Mutations in a minibinder designed against a probable thymidylate kinase

The target was a probable thymidylate kinase from Nitrososphaerota.

Target sequence: MIVTLEGTDQAGKGTQAAMLARALRRRGTPCALFSLPDYATPVGRVLRSILGSRRAVPPQAIHALMSANRWEVLPRLERALSSGRLAIMDRYYHSNVAYGTANGLRRAWLESLDAGLPRSDIVILLDSGGAESFRRKPARRDRFERDAEFLRRVSRAYRRMARRGRWLVIDASLPRGDIHAQVLRAVTRRL

Starting binder sequence: QYFDFDDEKDLKKLVFLVLKVYFEGRGQEFNADKFEDNYEKVLKLFEKFLYGQEDYFKEFIKILR

Backbone model:
């Protein structure tokens, strides 16, 4: 089973992923947590360098590298799944489509980059409304997250994807315990 | 700080890394010697892949098998 958390950087995905993992382990459900991009891999180190630099890089290259990083992580994901663990994804291939279409890239191409990866069983959107993300964590934004108009486009893309895919959408402005309760309920119903 | 896209060596390393990962992830063997021997064709196709935004994976396999 693959459970994916999606949303902008300040939506609290990392916190919710960690809370979910802890709760599932307490209930006797073995799980593995994946945070993407994984900046510690060969591709991930290139991504970290690009995103931390002042250099203009074509968004096509960035999104191809983001996808390559997911393929780089795939052997670890497959080992976790084959061992009977629930995989918790802090971002997955859905992020590439949301951010890539907000960058003006073709959806069909973005999807082709990730075609063949294991599919999420549950997708949860933590919806912060874009502007709220800036107020909560402005000092930790990367350059994609610093453009308020760009983040509004990303949020719109996520909401369209969530409607089409019938994802669980949770208001990220709720208290973190209330968000967690909804996330945990959605996952435990499927076990 | 490790990668400069205007540096031909860095660009070649990037193209190699991305294609190797895409091939291996799909269960395809990546032939480094064919990559070296055909780099100009590979680079042109890689540019079409990125800027044309089309799926050229089968075309990469034909060059690199």
């Amino acid at each position: 089973m693959i459970v994916t958390l999606e949303g902008t950087d300040q939506a609290g995905k990392g916190t919710q992923a960690a809370m979910l993992a802890r709760a599932l382990r307490r209930r006797g459900t073995p799980c593995a947590l994946f945070s993407l991009p994984d900046y510690a891999t060969p591709v991930g180190r290139v991504l970290r360098s690009i995103l931390g630099s002042r250099r203009a890089v074509p968004p096509q290259a960035i999104h191809a590298l983001m996808s390559a990083n997911r393929w780089e992580v795939l052997p670890r994901l497959e080992r976790a799944l084959s061992s009977g663990r629930l995989a918790i994804m802090d971002r997955y291939y859905h992020s590439n489509v949301a951010y890539g279409t907000a960058n003006g890239l073709r959806r069909a191409w973005l999807e082709s980059l990730d075609a063949g990866l294991p599919r999420s069983d549950i997708v949860i959107l933590l919806d912060s409304g874009g502007a709220e993300s800036f107020r909560r964590k402005p000092a930790r934004r990367d350059r994609f997250e610093r453009d308020a108009e760009f983040l509004r486009r990303v949020s719109r893309a996520y909401r369209r994807m969530a409607r089409r895919g019938r994802w669980l959408v949770i208001d990220a402005s709720l208290p973190r315990g209330d968000i967690h309760a909804q996330v945990l309920r959605a996952v435990t119903r499927r076990l | 700080q490790y990668f400069d896209f205007d540096d031909e060596k860095d660009l070649k390393k990037l193209v190699f890394l991305v294609l190797k990962v895409y091939f291996e992830g799909r269960g395809q063997e990546f032939n480094a010697d064919k990559f070296e021997d055909n780099y100009e064709k590979v680079l042109k196709l890689f540019e079409k892949f990125l800027y044309g935004q089309e799926d050229y994976f089968k075309e990469f396999i034909k060059i690199l098998r």

All structures and binding effects described here came from computation, and none was measured.

In trial 1, the binder was modified by p.Gln1Phe, p.Asp6Glu and p.Asp55Glu, and its predicted affinity fell below that of the baseline, the best design so far. Gln1, in the binder's opening loop, had made a backbone hydrogen bond to target Ser49; phenylalanine instead lay against target Arg45 and Val46. Glu6 lacked the salt bridge that Asp6 had formed with target Arg55, while Glu55 still touched target Ser112. The new nonpolar contact may not have repaid the lost polar ones.

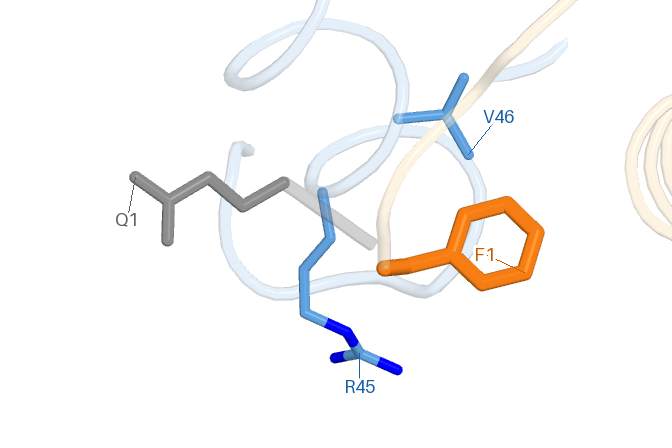
The p.Gln1Phe site, with the old binder laid onto the new pose, showing the old side chain in gray, the new in orange, and target Arg45 and Val46 in blue. Each close-up shows one of several predicted models, with close polar atoms joined by dashes; only those that persist from model to model count as bonds in the text.

The trial 2 variant, with p.Phe3Ile and p.Val21Ser, was predicted to bind less well. Ile3 still met target Val46 and added a backbone hydrogen bond to target Ser49. In the binder's first helix, Val21 had touched target Ala68, Trp71 and Glu72, whereas the smaller serine reached only Ala68. Binder Leu17, Arg26 and Asp55 also lost contacts. The cost could not be assigned to either mutation alone.

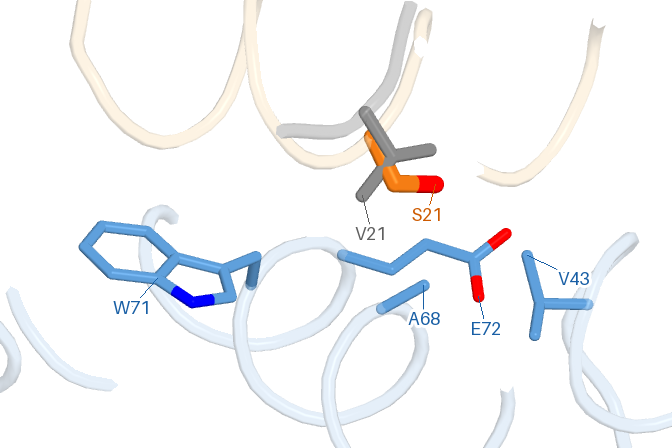
The p.Val21Ser site with target Val43, Ala68, Trp71 and Glu72.

Compared with the baseline, the binder carrying p.Gln1Asn and p.Tyr22Leu in trial 3 showed a loss of predicted affinity. Asn1 preserved the backbone bond to target Ser49. Tyr22, in the first helix, had nestled among target Ser67, Ala68, Trp71 and Leu113, hydrogen bonding to Ser67 and the backbone of target Ala64. Leucine, with neither ring nor hydroxyl, retained only Trp71, making it the likelier cause.

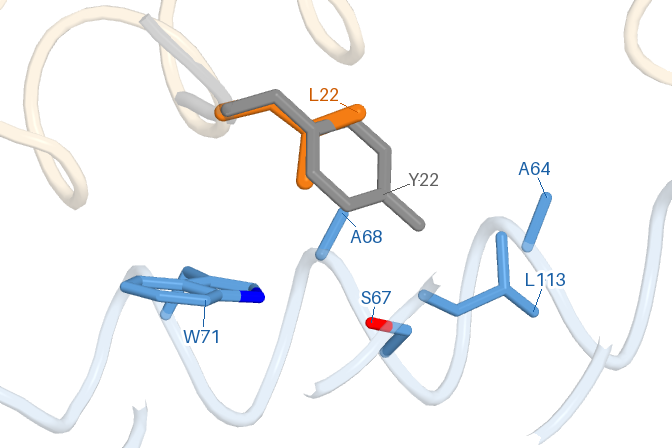
The p.Tyr22Leu site with target Ala64, Ser67, Ala68, Trp71 and Leu113.

Trial 4 evaluated p.Val21Ile and p.Arg26Ser, which together hurt predicted binding badly. Ile21 kept the same partners as valine. Binder Arg26 had stretched along target Trp71 and hydrogen bonded to the backbone of target Ser112 and Leu113, but serine made no lasting contact. Binder Leu17, Tyr22 and Asp55 lost contacts too. Position 26 appeared to need length to reach the target.

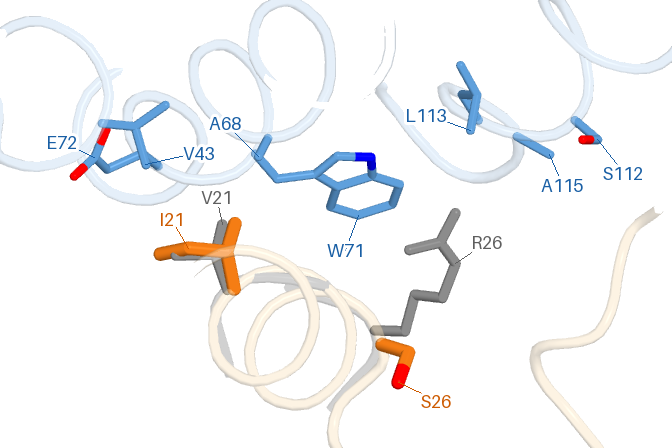
The p.Val21Ile and p.Arg26Ser sites with target residues including Ala68, Trp71, Ser112 and Leu113.

In trial 5, the computed affinity of the variant with p.Phe3Ile and p.Tyr22Ile declined sharply. Ile3 again stayed against target Val46, but Ile22 touched only target Ala68 and lacked tyrosine's hydrogen bonds. Binder Leu50 also parted from target Trp109, although binder Gln53 gained a backbone bond to target Arg106. As with leucine, an aliphatic side chain seemed a poor substitute for Tyr22.

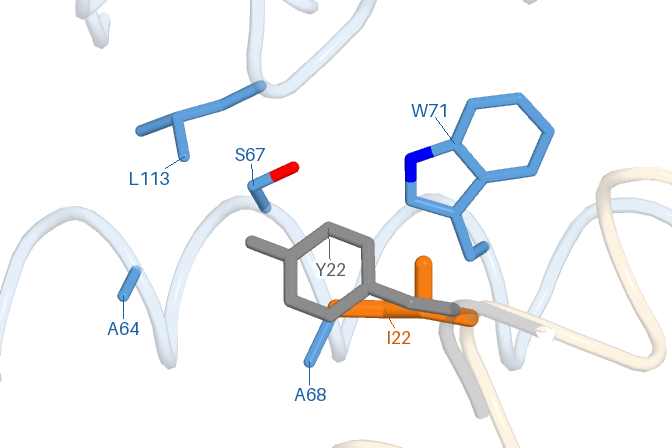
The p.Tyr22Ile site with target Ala64, Ser67, Ala68, Trp71 and Leu113.

Trial 6 introduced p.Leu50Phe and p.Asp55Glu, and predicted affinity fell. Leu50, in the binder's second helix, had fitted against target Gln60, Ala61 and Trp109; phenylalanine kept only Ala61. Glu55 merely grazed target Ser112, and binder Gln53 no longer leaned on target Arg106. The flat ring probably suited this site less than branched leucine, though both mutations may have contributed. The starting design remained the baseline.

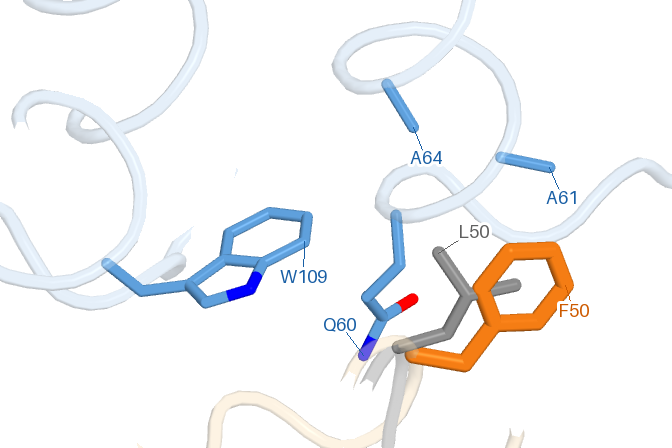
The p.Leu50Phe site with target Gln60, Ala61, Ala64 and Trp109.

The trial 7 variant combined p.Phe5Trp, p.Arg26Lys and p.Glu54Lys and was predicted to bind better. In the opening loop, Phe5 had touched target Ile50 and Val57; the larger tryptophan covered target Val57, Pro58 and Ala61, while binder Phe3 took up Ile50. Binder Tyr2 gained contact with target Ser49 and Ser53. Lys26 stayed along target Trp71 and hydrogen bonded to the backbone of target Ala115, and position 54 remained peripheral. Broader coverage by the loop plausibly outweighed contacts lost at binder Leu17, Tyr22 and Asp55, but no mutation was tested alone. All three entered the baseline.

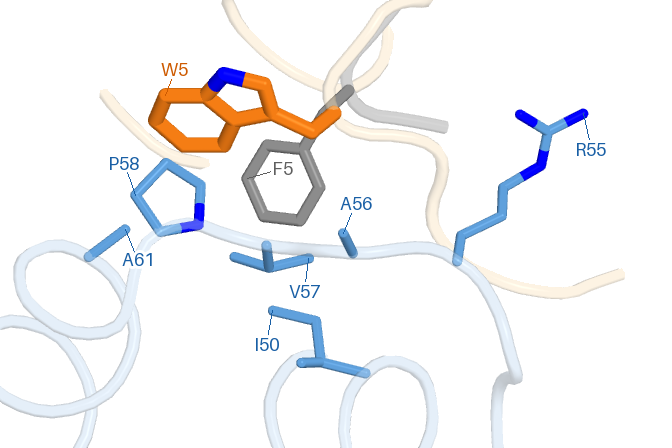
The p.Phe5Trp site with target residues including Ile50, Val57, Pro58 and Ala61.

Against this baseline, the binder carrying p.Tyr2Asp and p.Phe49Thr in trial 8 showed a gain in predicted affinity. Both sites nevertheless lost contact. Tyr2 had rested on target Ser49, Gly52 and Ser53, and aspartate kept only Ser53. In the second helix, Phe49 had lain against target Trp109 and Leu113, with a backbone bond to Trp109, which threonine scarcely reached. Elsewhere, binder Leu17 regained target Val43, while binder Tyr22 regained target Ala68 and hydrogen bonded to the backbone of target Leu113. The first helix may have seated better, since the local contacts did not explain the gain. Both mutations were carried forward.

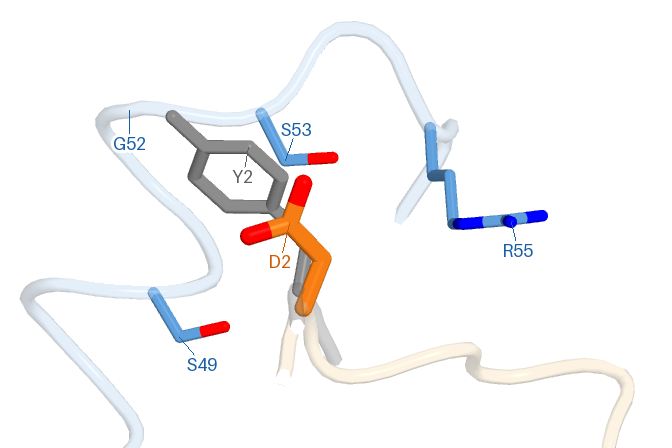
The p.Tyr2Asp site with target Ser49, Gly52, Ser53 and Arg55.

Trial 9 evaluated p.Asp4Tyr and p.Val18Leu, which greatly weakened predicted binding. Tyr4, in the opening loop, still lay beside target Arg55 but, being uncharged, could not keep aspartate's salt bridge. Leu18, in the first helix, touched target Leu65 as valine had, and binder Trp5 lost target Val57. The missing charge pair was the most evident explanation, although the bulkier leucine could not be excluded.

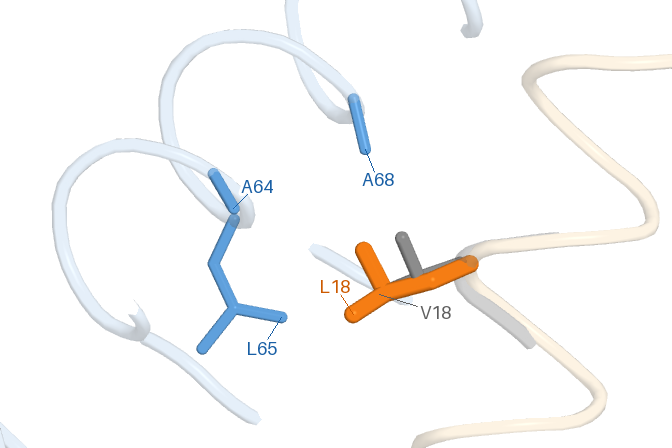
The p.Val18Leu site with target Ala64, Leu65 and Ala68.

In trial 10, the computed affinity of the variant with p.Leu50Met and p.Tyr51Trp dropped far below the baseline. Met50 gave up target Gln60, Ala61 and Trp109 and only brushed target Ala64. Trp51 found no stable partner, whereas tyrosine had touched target Pro58. The binder shifted: its salt bridge with target Arg55 passed from Asp4 to Asp6, and its Trp5 exchanged target Pro58 for Ile50 and Arg55. This end of the second helix apparently depended on shape as well as hydrophobicity.

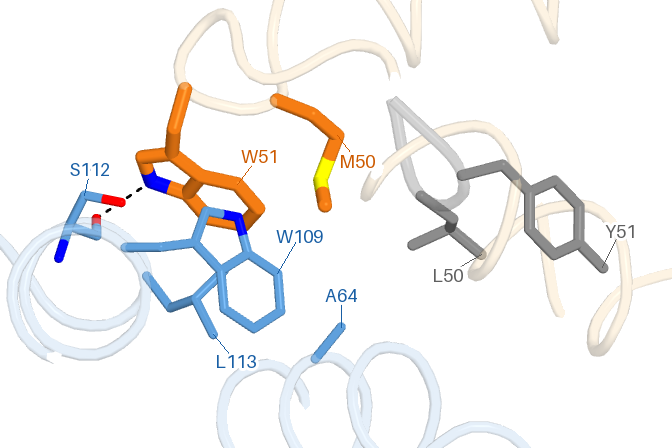
The p.Leu50Met and p.Tyr51Trp sites with target Ala64, Trp109, Ser112 and Leu113, the old binder laid onto the new pose.

In trial 11, the binder received p.Tyr22Phe and p.Lys54Phe, and its predicted affinity fell steeply. Phe22 preserved the ring's contacts with target Ser67, Ala68, Trp71 and Leu113, but lost the hydrogen bonds to Ser67 and the Leu113 backbone. Phe54 only skimmed target Arg106 and Trp109, and binder Gln53 gained a backbone bond to Arg106. The result suggested that tyrosine's hydroxyl mattered, though a largely exposed phenylalanine at position 54 may also have been costly.

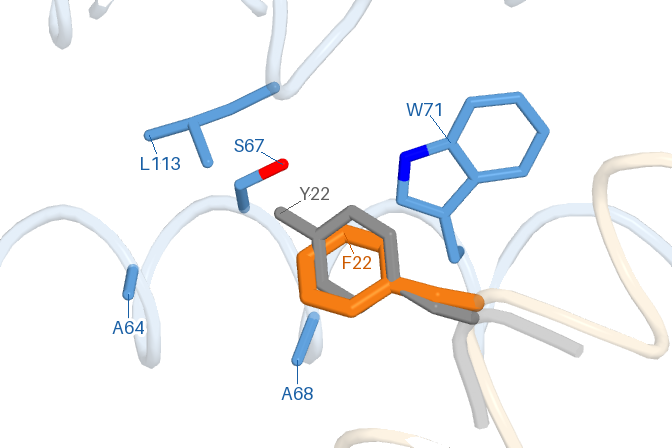
The p.Tyr22Phe site with target Ala64, Ser67, Ala68, Trp71 and Leu113.

The trial 12 variant, with p.Asp2Glu and p.Lys26Arg, was predicted to bind about as well as the baseline. The longer Glu2 added a hydrogen bond to target Ser53 and a salt bridge with target Arg55. Arg26 kept target Trp71 and bonded to the backbone of target Ser112 and Leu113 in place of Ala115, while binder Tyr22 switched its backbone partner from target Leu113 to Ala64. The added polar contacts brought no net benefit, perhaps because water competes for such surface groups. Neither mutation was kept.

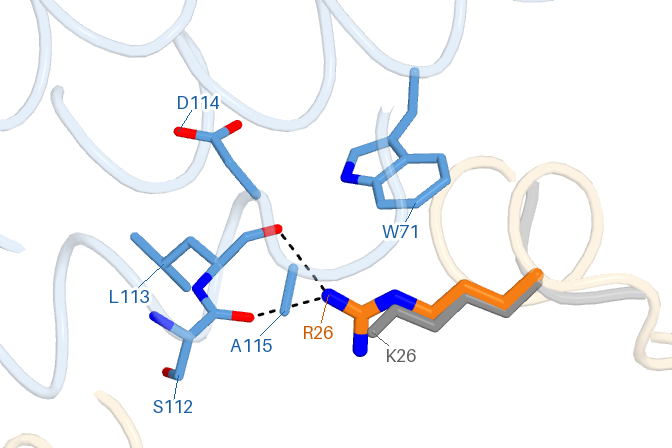
The p.Lys26Arg site with target residues including Trp71, Ser112, Leu113 and Ala115.

Relative to the baseline, the binder carrying p.Val21Ser and p.Thr49Phe in trial 13 showed higher predicted affinity. Ser21 again gave up target Trp71 and Glu72 and kept Ala68. The restored Phe49 met target Ala64, Trp109 and Leu113 and recovered its backbone bond to Trp109. Binder Val18 gained target Ala68, and binder Tyr22 traded its hydrogen bonds to target Ser67 and Leu113 for one to the Ala64 backbone. The ring's return offered a plausible explanation, yet its removal had accompanied a gain in trial 8, and Ser21 a loss in trial 2. The effects at both positions may have depended on the accompanying mutations. This variant became the baseline.

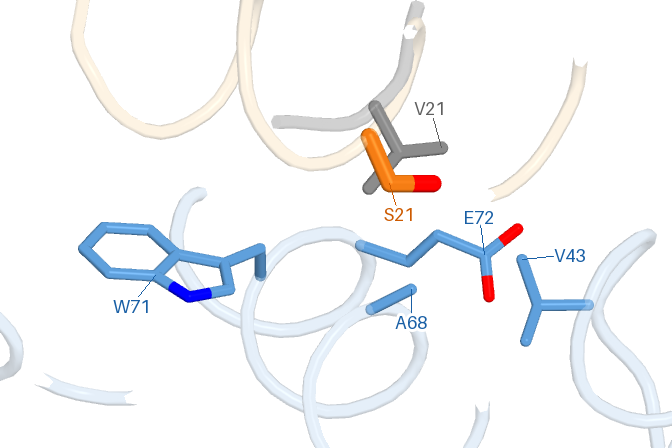
The p.Val21Ser site with target Val43, Ala68, Trp71 and Glu72.

Trial 14 evaluated p.Leu17Phe, p.Lys26Met and p.Leu50Val, which severely impaired predicted binding. No reliable pose emerged, so the new contacts were unknown. In the baseline, binder Leu17 had touched target Pro42 and Val43, Lys26 had touched target Trp71, and Leu50 had touched target Gln60, Ala61 and Trp109. Added bulk, lost charge or shortened reach, respectively, could each have been responsible.

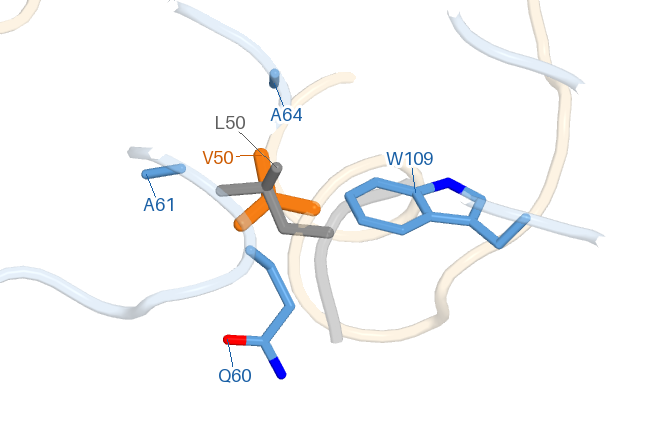
The p.Leu50Val site with target Gln60, Ala61, Ala64 and Trp109.

In trial 15, the computed affinity of the variant with p.Asp2Glu, p.Gly52Asn and p.Lys54Tyr declined greatly, and its placement on the target was uncertain. Glu2, replacing the aspartate beside target Ser53, had been tolerated in trial 12, which cast suspicion on the other two mutations. Binder Gly52 had made a backbone hydrogen bond to target Arg106 at the end of the second helix, where glycine can adopt conformations difficult for other residues. Tyr54 again put a ring where lysine had hardly touched target Trp109.

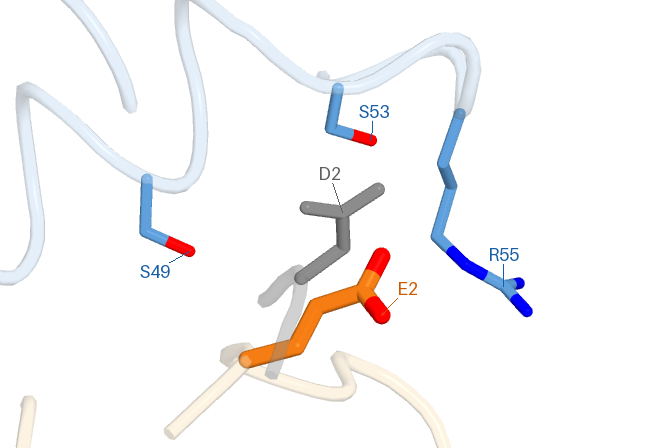
The p.Asp2Glu site with target Ser49, Ser53 and Arg55.

Trial 16 introduced p.Phe3Tyr, p.Leu14Phe and p.Leu17Ile, and predicted affinity fell markedly. Tyr3 kept target Val46 and Ile50 but lost Val57 and the backbone bond to Ser49, and binder Asp2 left target Ser53. In the first helix, Phe14 added target Ile50 and Ala61 to leucine's contact with Leu65. Ile17 kept target Val43 and exchanged Pro42 for Val46 and Leu65. The helix thus touched more of the target, but its added bulk may have displaced the opening loop.

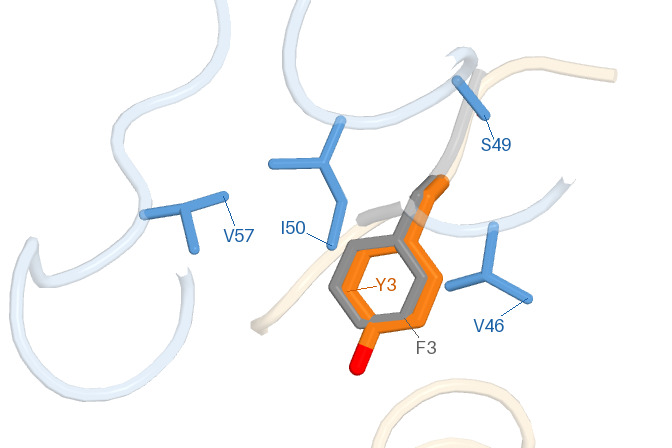
The p.Phe3Tyr site with target Val46, Ser49, Ile50 and Val57.

The trial 17 variant, with p.Leu14Arg and p.Lys54Trp, was predicted to bind far less well, and no dependable pose was found. Binder Leu14 had lain against target Leu65, so arginine would probably have brought a charge into a nonpolar patch. Trp54 was another ring replacing the lysine near target Trp109, and its share of the loss could not be separated.

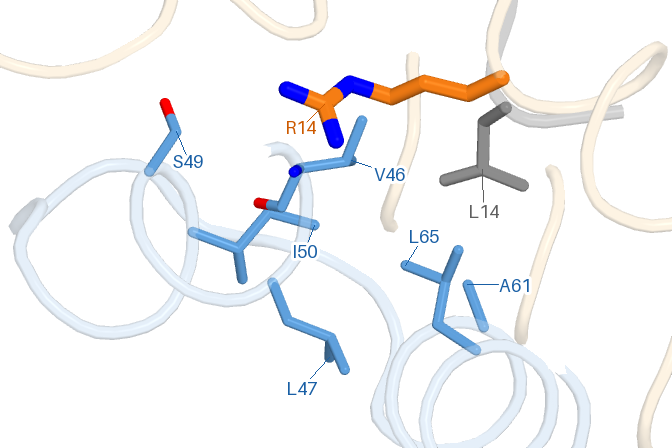
The p.Leu14Arg site with target residues including Val46, Ile50, Ala61 and Leu65, the variant laid onto the earlier design's pose.

The best design overall came from trial 13 and differed from the start by p.Tyr2Asp, p.Phe5Trp, p.Val21Ser, p.Arg26Lys and p.Glu54Lys. It was predicted to bind far better than the starting design, with a confidently modelled interface.

Final binder sequence: QDFDWDDEKDLKKLVFLVLKSYFEGKGQEFNADKFEDNYEKVLKLFEKFLYGQKDYFKEFIKILR

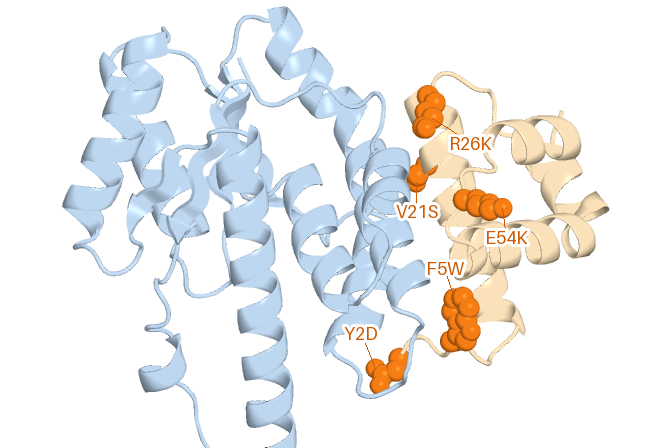
The final complex, with the target in pale blue, the binder in pale orange and side chains that differ from the start as orange spheres.

Although mutations were never tested singly, the predictions favored a consistent pattern. In the binder's opening loop, they favored Phe3 and Trp5 over the nonpolar surface around target Val46, Ile50, Val57 and Pro58, with acidic Asp4 facing target Arg55. In the first helix, they favored medium-sized aliphatic residues at 14, 17 and 18 against target Pro42, Val43 and Leu65. Position 22 called for tyrosine, with both ring and hydroxyl, beside target Ala64, Ser67 and Trp71, and position 26 for a long basic side chain along Trp71. In the second helix, the best design set Phe49 and Leu50 against target Trp109, Tyr51 against target Pro58 and Gly52 beside target Arg106, although the preferences at 21 and 49 were less settled.

The predictions disfavored replacing Tyr22 or Leu50, removing the charge at 4 or 26, placing bulk or charge at 14, and adding a side chain at 52 or an aromatic ring at 54. They appeared to reward side chains that fitted alongside their neighbors more than those that simply added contacts.